The target is thiamine pyrophosphokinase from Bacillaceae, the enzyme that converts thiamine to thiamine pyrophosphate. The site is built mostly of strands, with adjoining loops and a short stretch of helix, and it mixes charged and hydrophobic side chains.

Target sequence: MKTINIVAGGPKNLIPDLTGYTDEHTLWIGVDKGTVTLLDAGIIPVEAFGDFDSITEQERRRIEKAAPALHVYQAEKDQTDLDLALDWALEKQPDIIQIFGITGGRADHFLGNIQLLYKGVKTNIKIRLIDKQNHIQMFPPGEYDIEKDENKRYISFIPFSEDIHELTLTGFKYPLNNCHITLGSTLCISNELIHSRGTFSFAKGILIMIRSTD

The binder is a nanobody (VHH) with this starting sequence: EVQLVESGGGVVQPGGSLRLSCAASGFTISNSPMYWYRQAAGIERELIASILRSGRIYYVDSVKGRFTISRDNSENTMYLQMNSLRAEDTGLYYCAADPSDAGAGFKGFFDYWGQGTLVTVSS

Residues are numbered sequentially along each chain, not by an antibody scheme. Every structure and binding effect here is computed rather than measured. Each trial makes one mutation in the parent sequence, the best binder so far.

## Trial 1: A104D

Problem: A104 in CDR3 only grazes target E147. What does A104D do?

Solution: It is predicted to stabilize the complex greatly and joins the parent sequence. D104 forms a salt bridge and a backbone hydrogen bond with target R128, while binder D101 and G103 gain backbone hydrogen bonds to target R197 and E147, respectively. The charge pair probably anchors the loop.

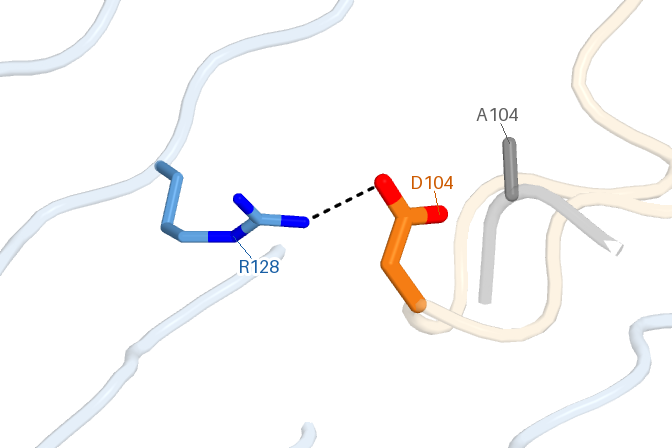
A104D near target R128, with the old side chain gray, the new one orange and target residues blue. These views use one predicted model apiece and draw its polar contacts as dashes; the text counts only contacts that most of the models share.

## Trial 2: R53H

Problem: R53 in CDR2 forms salt bridges with target E143 and D145, and also meets E143 through packing and a backbone hydrogen bond. How does R53H fare?

Solution: Strong destabilization is predicted, and no reliable pose emerges. Histidine, shorter and mostly neutral, probably cannot serve both carboxylates.

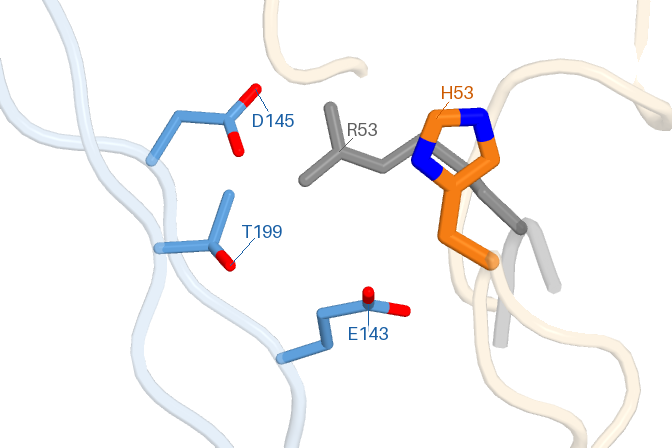
R53H with target E143, D145 and T199.

## Trial 3: R56E

Problem: R56 in CDR2 lies against target N178 and hydrogen-bonds to it. What follows from R56E?

Solution: This mutation is predicted to destabilize the complex severely. The pose is uncertain, but repulsion from nearby target E166 is a plausible cause.

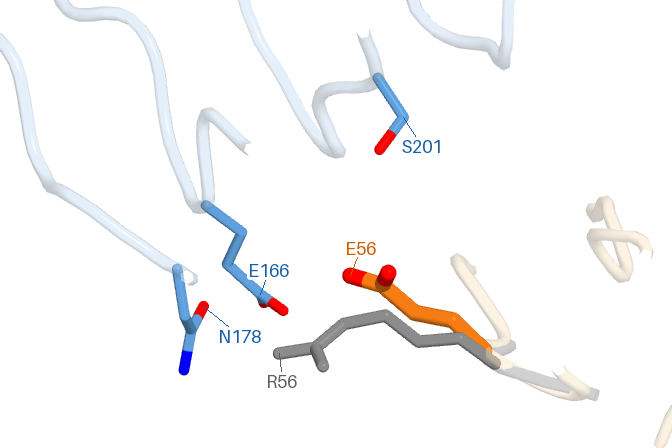
R56E overlaid on the parent's pose, with target E166 and N178.

## Trial 4: F106Y

Problem: F106 in CDR3 nestles among target I96, K126, I127, R128 and Q137. Does the hydroxyl added by F106Y matter?

Solution: Predicted stability is about the same, so F106 stays. Tyrosine packs against target I96 and R128 and makes a backbone hydrogen bond to K126. That bond may offset the loss of binder D104's salt bridge and D101's hydrogen bond.

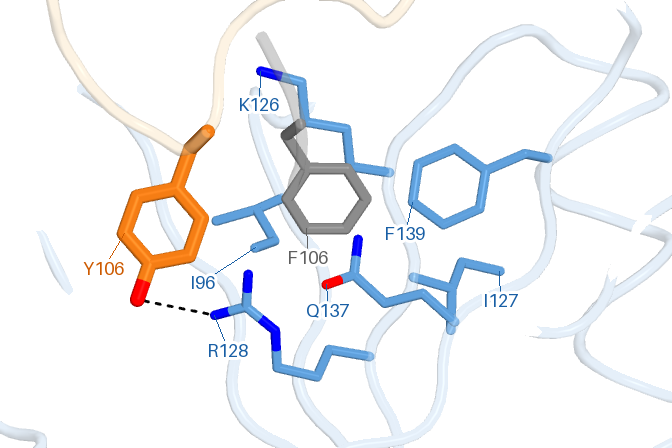
F106Y with target I96, K126 and R128.

## Trial 5: G105L

Problem: G105 in CDR3 shares a backbone hydrogen bond with target D145. What happens when G105L adds a side chain?

Solution: The mutation is predicted to destabilize the complex. Leucine only brushes target R128, E147 and D149. Binder F106 gains contact with target H135, but binder D101 and G103 lose their backbone bonds, suggesting a displaced loop.

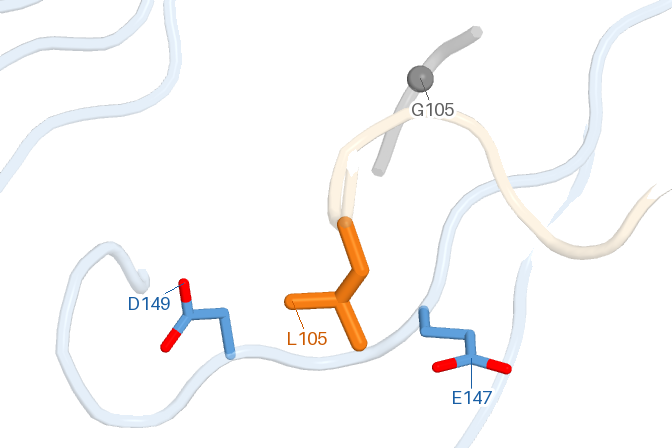
G105L with target E147 and D149.

## Trial 6: R56K

Problem: Binder R56 contacts target N178. How does R56K, which keeps the charge, compare?

Solution: Lysine is predicted to stabilize the complex and is carried forward. It keeps a hydrogen bond to N178 and forms a salt bridge with target E166. Together with R56E, this suggests that the site favors a positive charge, which lysine positions better.

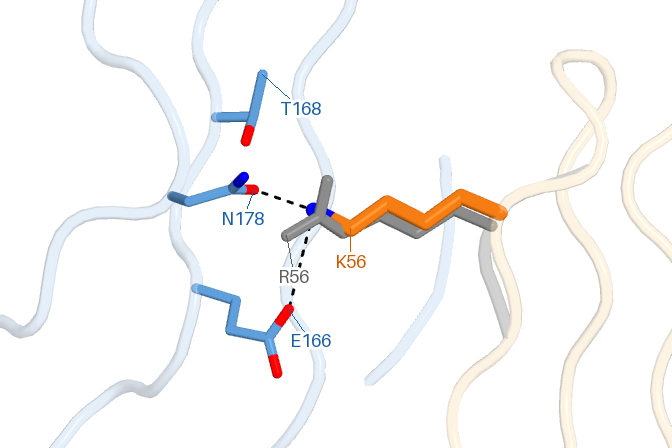
R56K with target E166, T168 and N178.

## Trial 7: D111S

Problem: D111 in CDR3 forms a salt bridge with target K126. What comes of removing its charge with D111S?

Solution: The prediction is essentially unchanged, and the parent sequence keeps D111. Serine makes no lasting target contact, but binder F110 gains a backbone hydrogen bond to target N124, which may compensate.

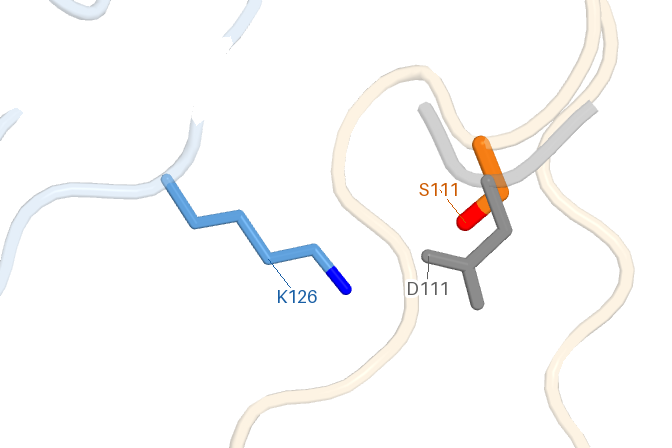
D111S with target K126.

## Trial 8: F110V

Problem: F110 in CDR3 lightly touches target N124, P141 and Y144. What is the effect of F110V?

Solution: Valine is predicted to destabilize the complex. It gains a backbone hydrogen bond to N124, so the contacts do not readily explain the result.

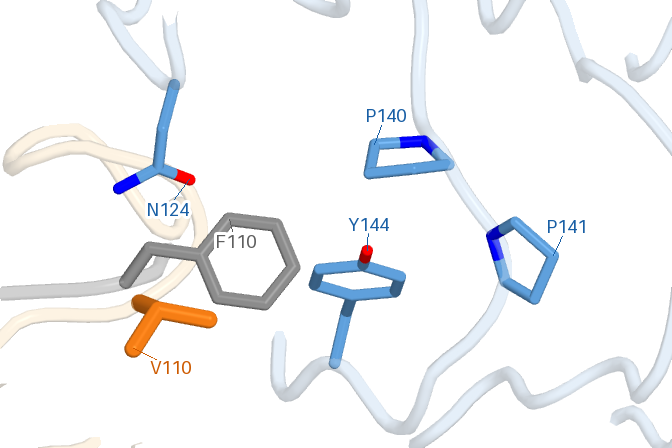
F110V with target N124, P141 and Y144.

## Trial 9: L52A

Problem: L52 in CDR2 rests against target E143. What does trimming it with L52A do?

Solution: The complex is predicted to be strongly destabilized, with no dependable pose. Leucine's bulk may support the interface around E143, which binder P33, Y35 and R53 also contact.

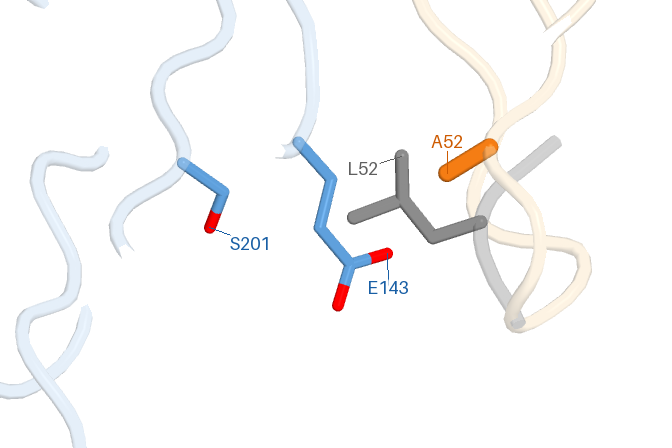
L52A with target E143 and S201.

## Trial 10: F109Y

Problem: F109 in CDR3 packs against target K126, F139, P140 and Y144. How does F109Y compare?

Solution: The change is predicted to be neutral and is not kept. Tyrosine retains the contacts with K126 and F139, which may be enough for an aromatic ring here.

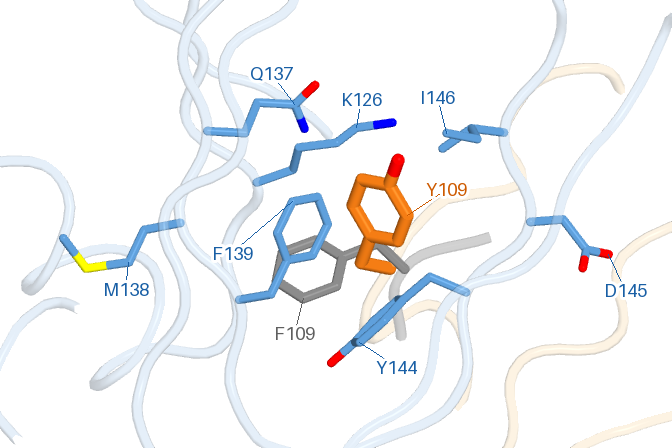
F109Y with target K126, F139 and Y144.

## Trial 11: L52I

Problem: Binder L52 leans on target E143. What happens when L52I moves the side chain's branch point?

Solution: Isoleucine is predicted to destabilize the complex. It still touches E143, so contacts alone give no explanation, though branching nearer the backbone may fit less well.

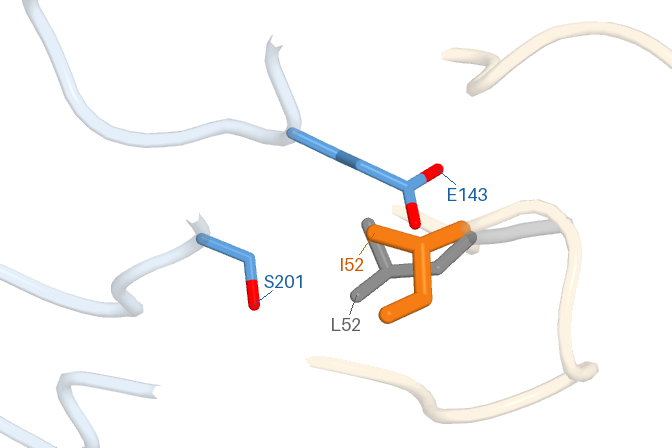
L52I with target E143 and S201.

## Trial 12: D111E

Problem: Binder D111 pairs with target K126. What does lengthening it through D111E bring?

Solution: Destabilization is predicted. Glutamate loses the salt bridge and only skims target N124. Because serine loses the same bridge without penalty, the longer charged side chain may itself be the difficulty.

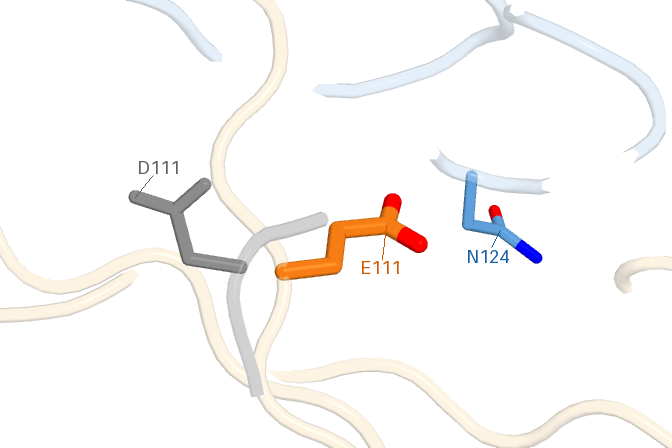
D111E with target N124.

## Trial 13: F106W

Problem: Binder F106 now sits against target I96, Q98, K126, R128 and Q137. How does the larger ring of F106W fare?

Solution: Predicted stability hardly moves, and F106 remains. Tryptophan covers nearly the same target residues, trading Q98 for I127. This patch seems to accept various aromatic rings.

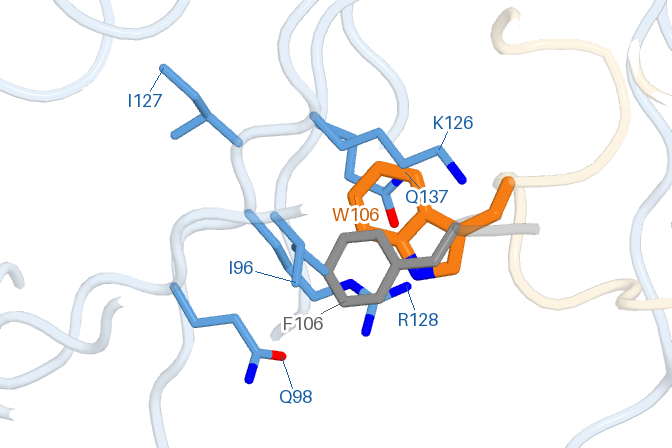
F106W with target I96, K126, R128 and Q137.

## Trial 14: Y35N

Problem: Y35 in CDR1 covers target G142 and hydrogen-bonds to the backbone of target E143. What results from Y35N?

Solution: It is predicted to destabilize the complex greatly, leaving the pose unresolved. Asparagine is probably too short to supply either the packing or the hydrogen bond.

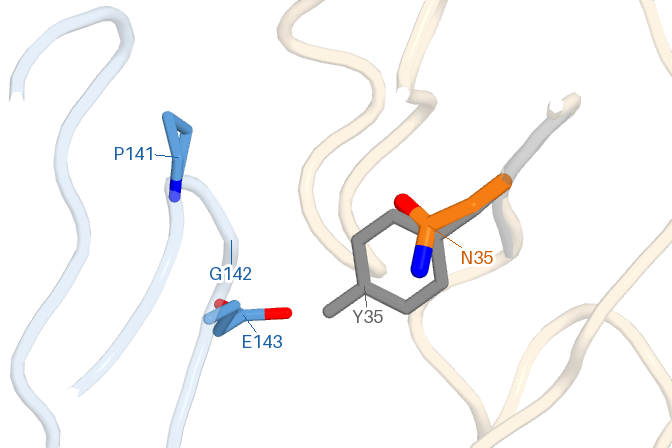
Y35N overlaid on the parent's pose, with target G142 and E143.

## Trial 15: D104A

Problem: Binder D104 holds target R128 by a salt bridge and a backbone hydrogen bond. What does D104A do now that binder K56 is present?

Solution: The reversion is predicted to destabilize the complex sharply. Alanine has no persistent target contact, and binder F106 loses its packing against target K126. This supports aspartate's role as a loop anchor.

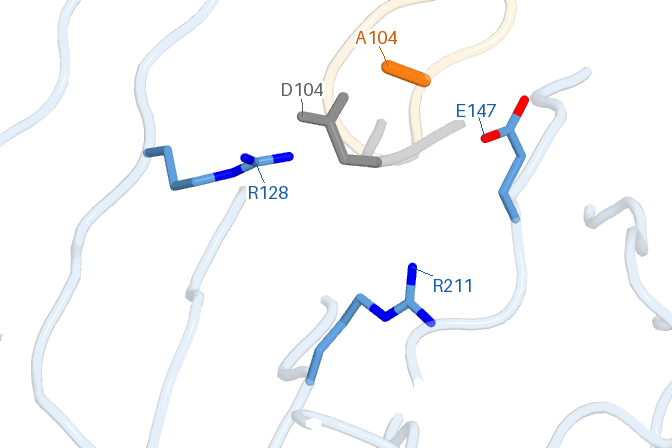
D104A with target R128 and E147.

## Trial 16: G105Y

Problem: Binder G105 now makes a backbone hydrogen bond to target Q137. What does a ring do here, in G105Y?

Solution: A less stable complex is predicted. Tyrosine packs against target I146 and E147, but the Q137 bond disappears, as does binder F106's packing on target K126. As with leucine, the loop seems to prefer glycine's small size or flexibility.

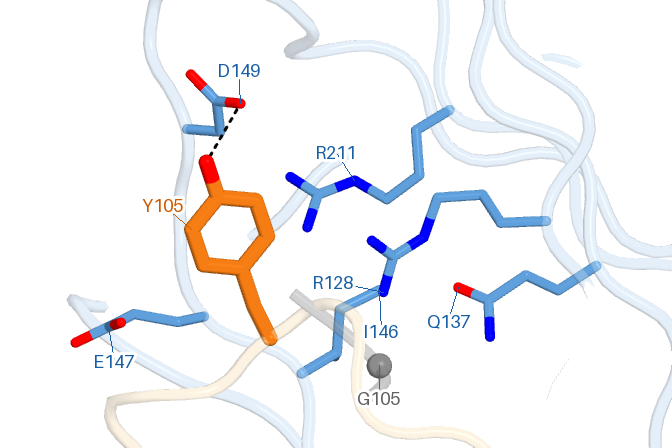
G105Y with target Q137, I146 and E147.

## Trial 17: F110P

Problem: Binder F110 makes only glancing contact with target N124, P141 and Y144. What follows from F110P?

Solution: Proline is predicted to stabilize the complex greatly and enters the parent sequence. It scarcely touches N124, but binder Y37 and Y58 gain hydrogen bonds to target N124 and S201, respectively, and binder D104 gains a salt bridge with target K126. Since valine is also smaller yet fares worse, the likely cause is proline's constraint on the backbone.

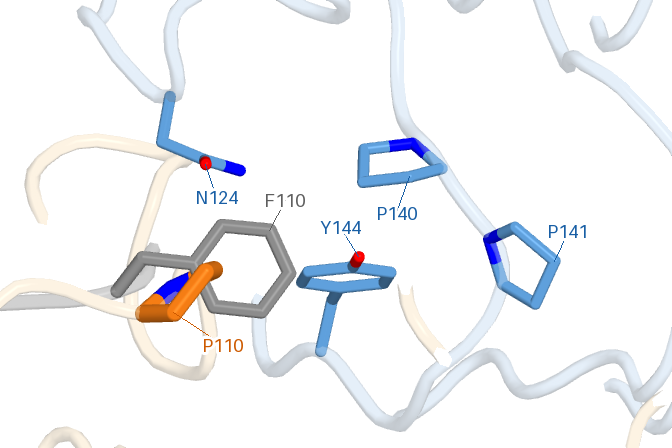
F110P with target N124, P141 and Y144.

## Trial 18: L52N

Problem: Binder L52 still packs against target E143. How does the polar replacement L52N perform?

Solution: Severe destabilization is predicted, with no trustworthy pose. Taken with alanine and isoleucine, this suggests that both leucine's hydrophobicity and its shape matter.

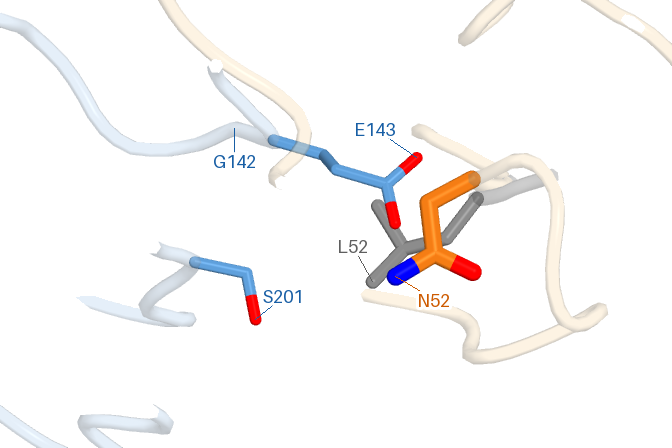
L52N overlaid on the parent's pose, with target G142, E143 and S201.

## What the target favors

The best design carries R56K/A104D/F110P and is predicted to form a far more stable complex than the starting design.

Final sequence: EVQLVESGGGVVQPGGSLRLSCAASGFTISNSPMYWYRQAAGIERELIASILRSGKIYYVDSVKGRFTISRDNSENTMYLQMNSLRAEDTGLYYCAADPSDAGDGFKGFPDYWGQGTLVTVSS

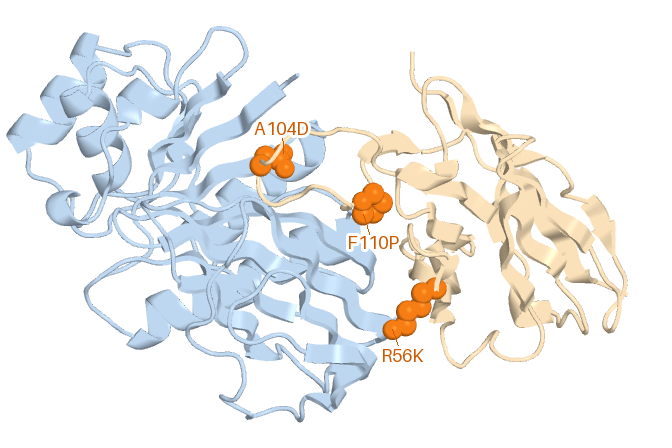
The final complex, with the target pale blue, the binder pale orange and the R56K/A104D/F110P side chains as orange spheres.

The predictions favor a close fit around target G142 and E143, supplied by tyrosine at binder position 35 and leucine at 52. They also favor complementary charges: binder R53 for target E143 and D145, binder K56 for target E166, and binder D104 for target K126 and R128.

In CDR3, the modelled packing comes from aromatic rings at 106 and 109, where phenylalanine does as well as the alternatives tried. Glycine at 105 and proline at 110 are preferred, probably for loop shape, while 111 accepts aspartate or serine.

The predictions argue against shortening binder residues 35, 52 or 53, placing an acid at 56, removing the acid at 104 or adding bulk at 105. They also disfavor valine at 110, and even the conservative substitutions of isoleucine at 52 and glutamate at 111.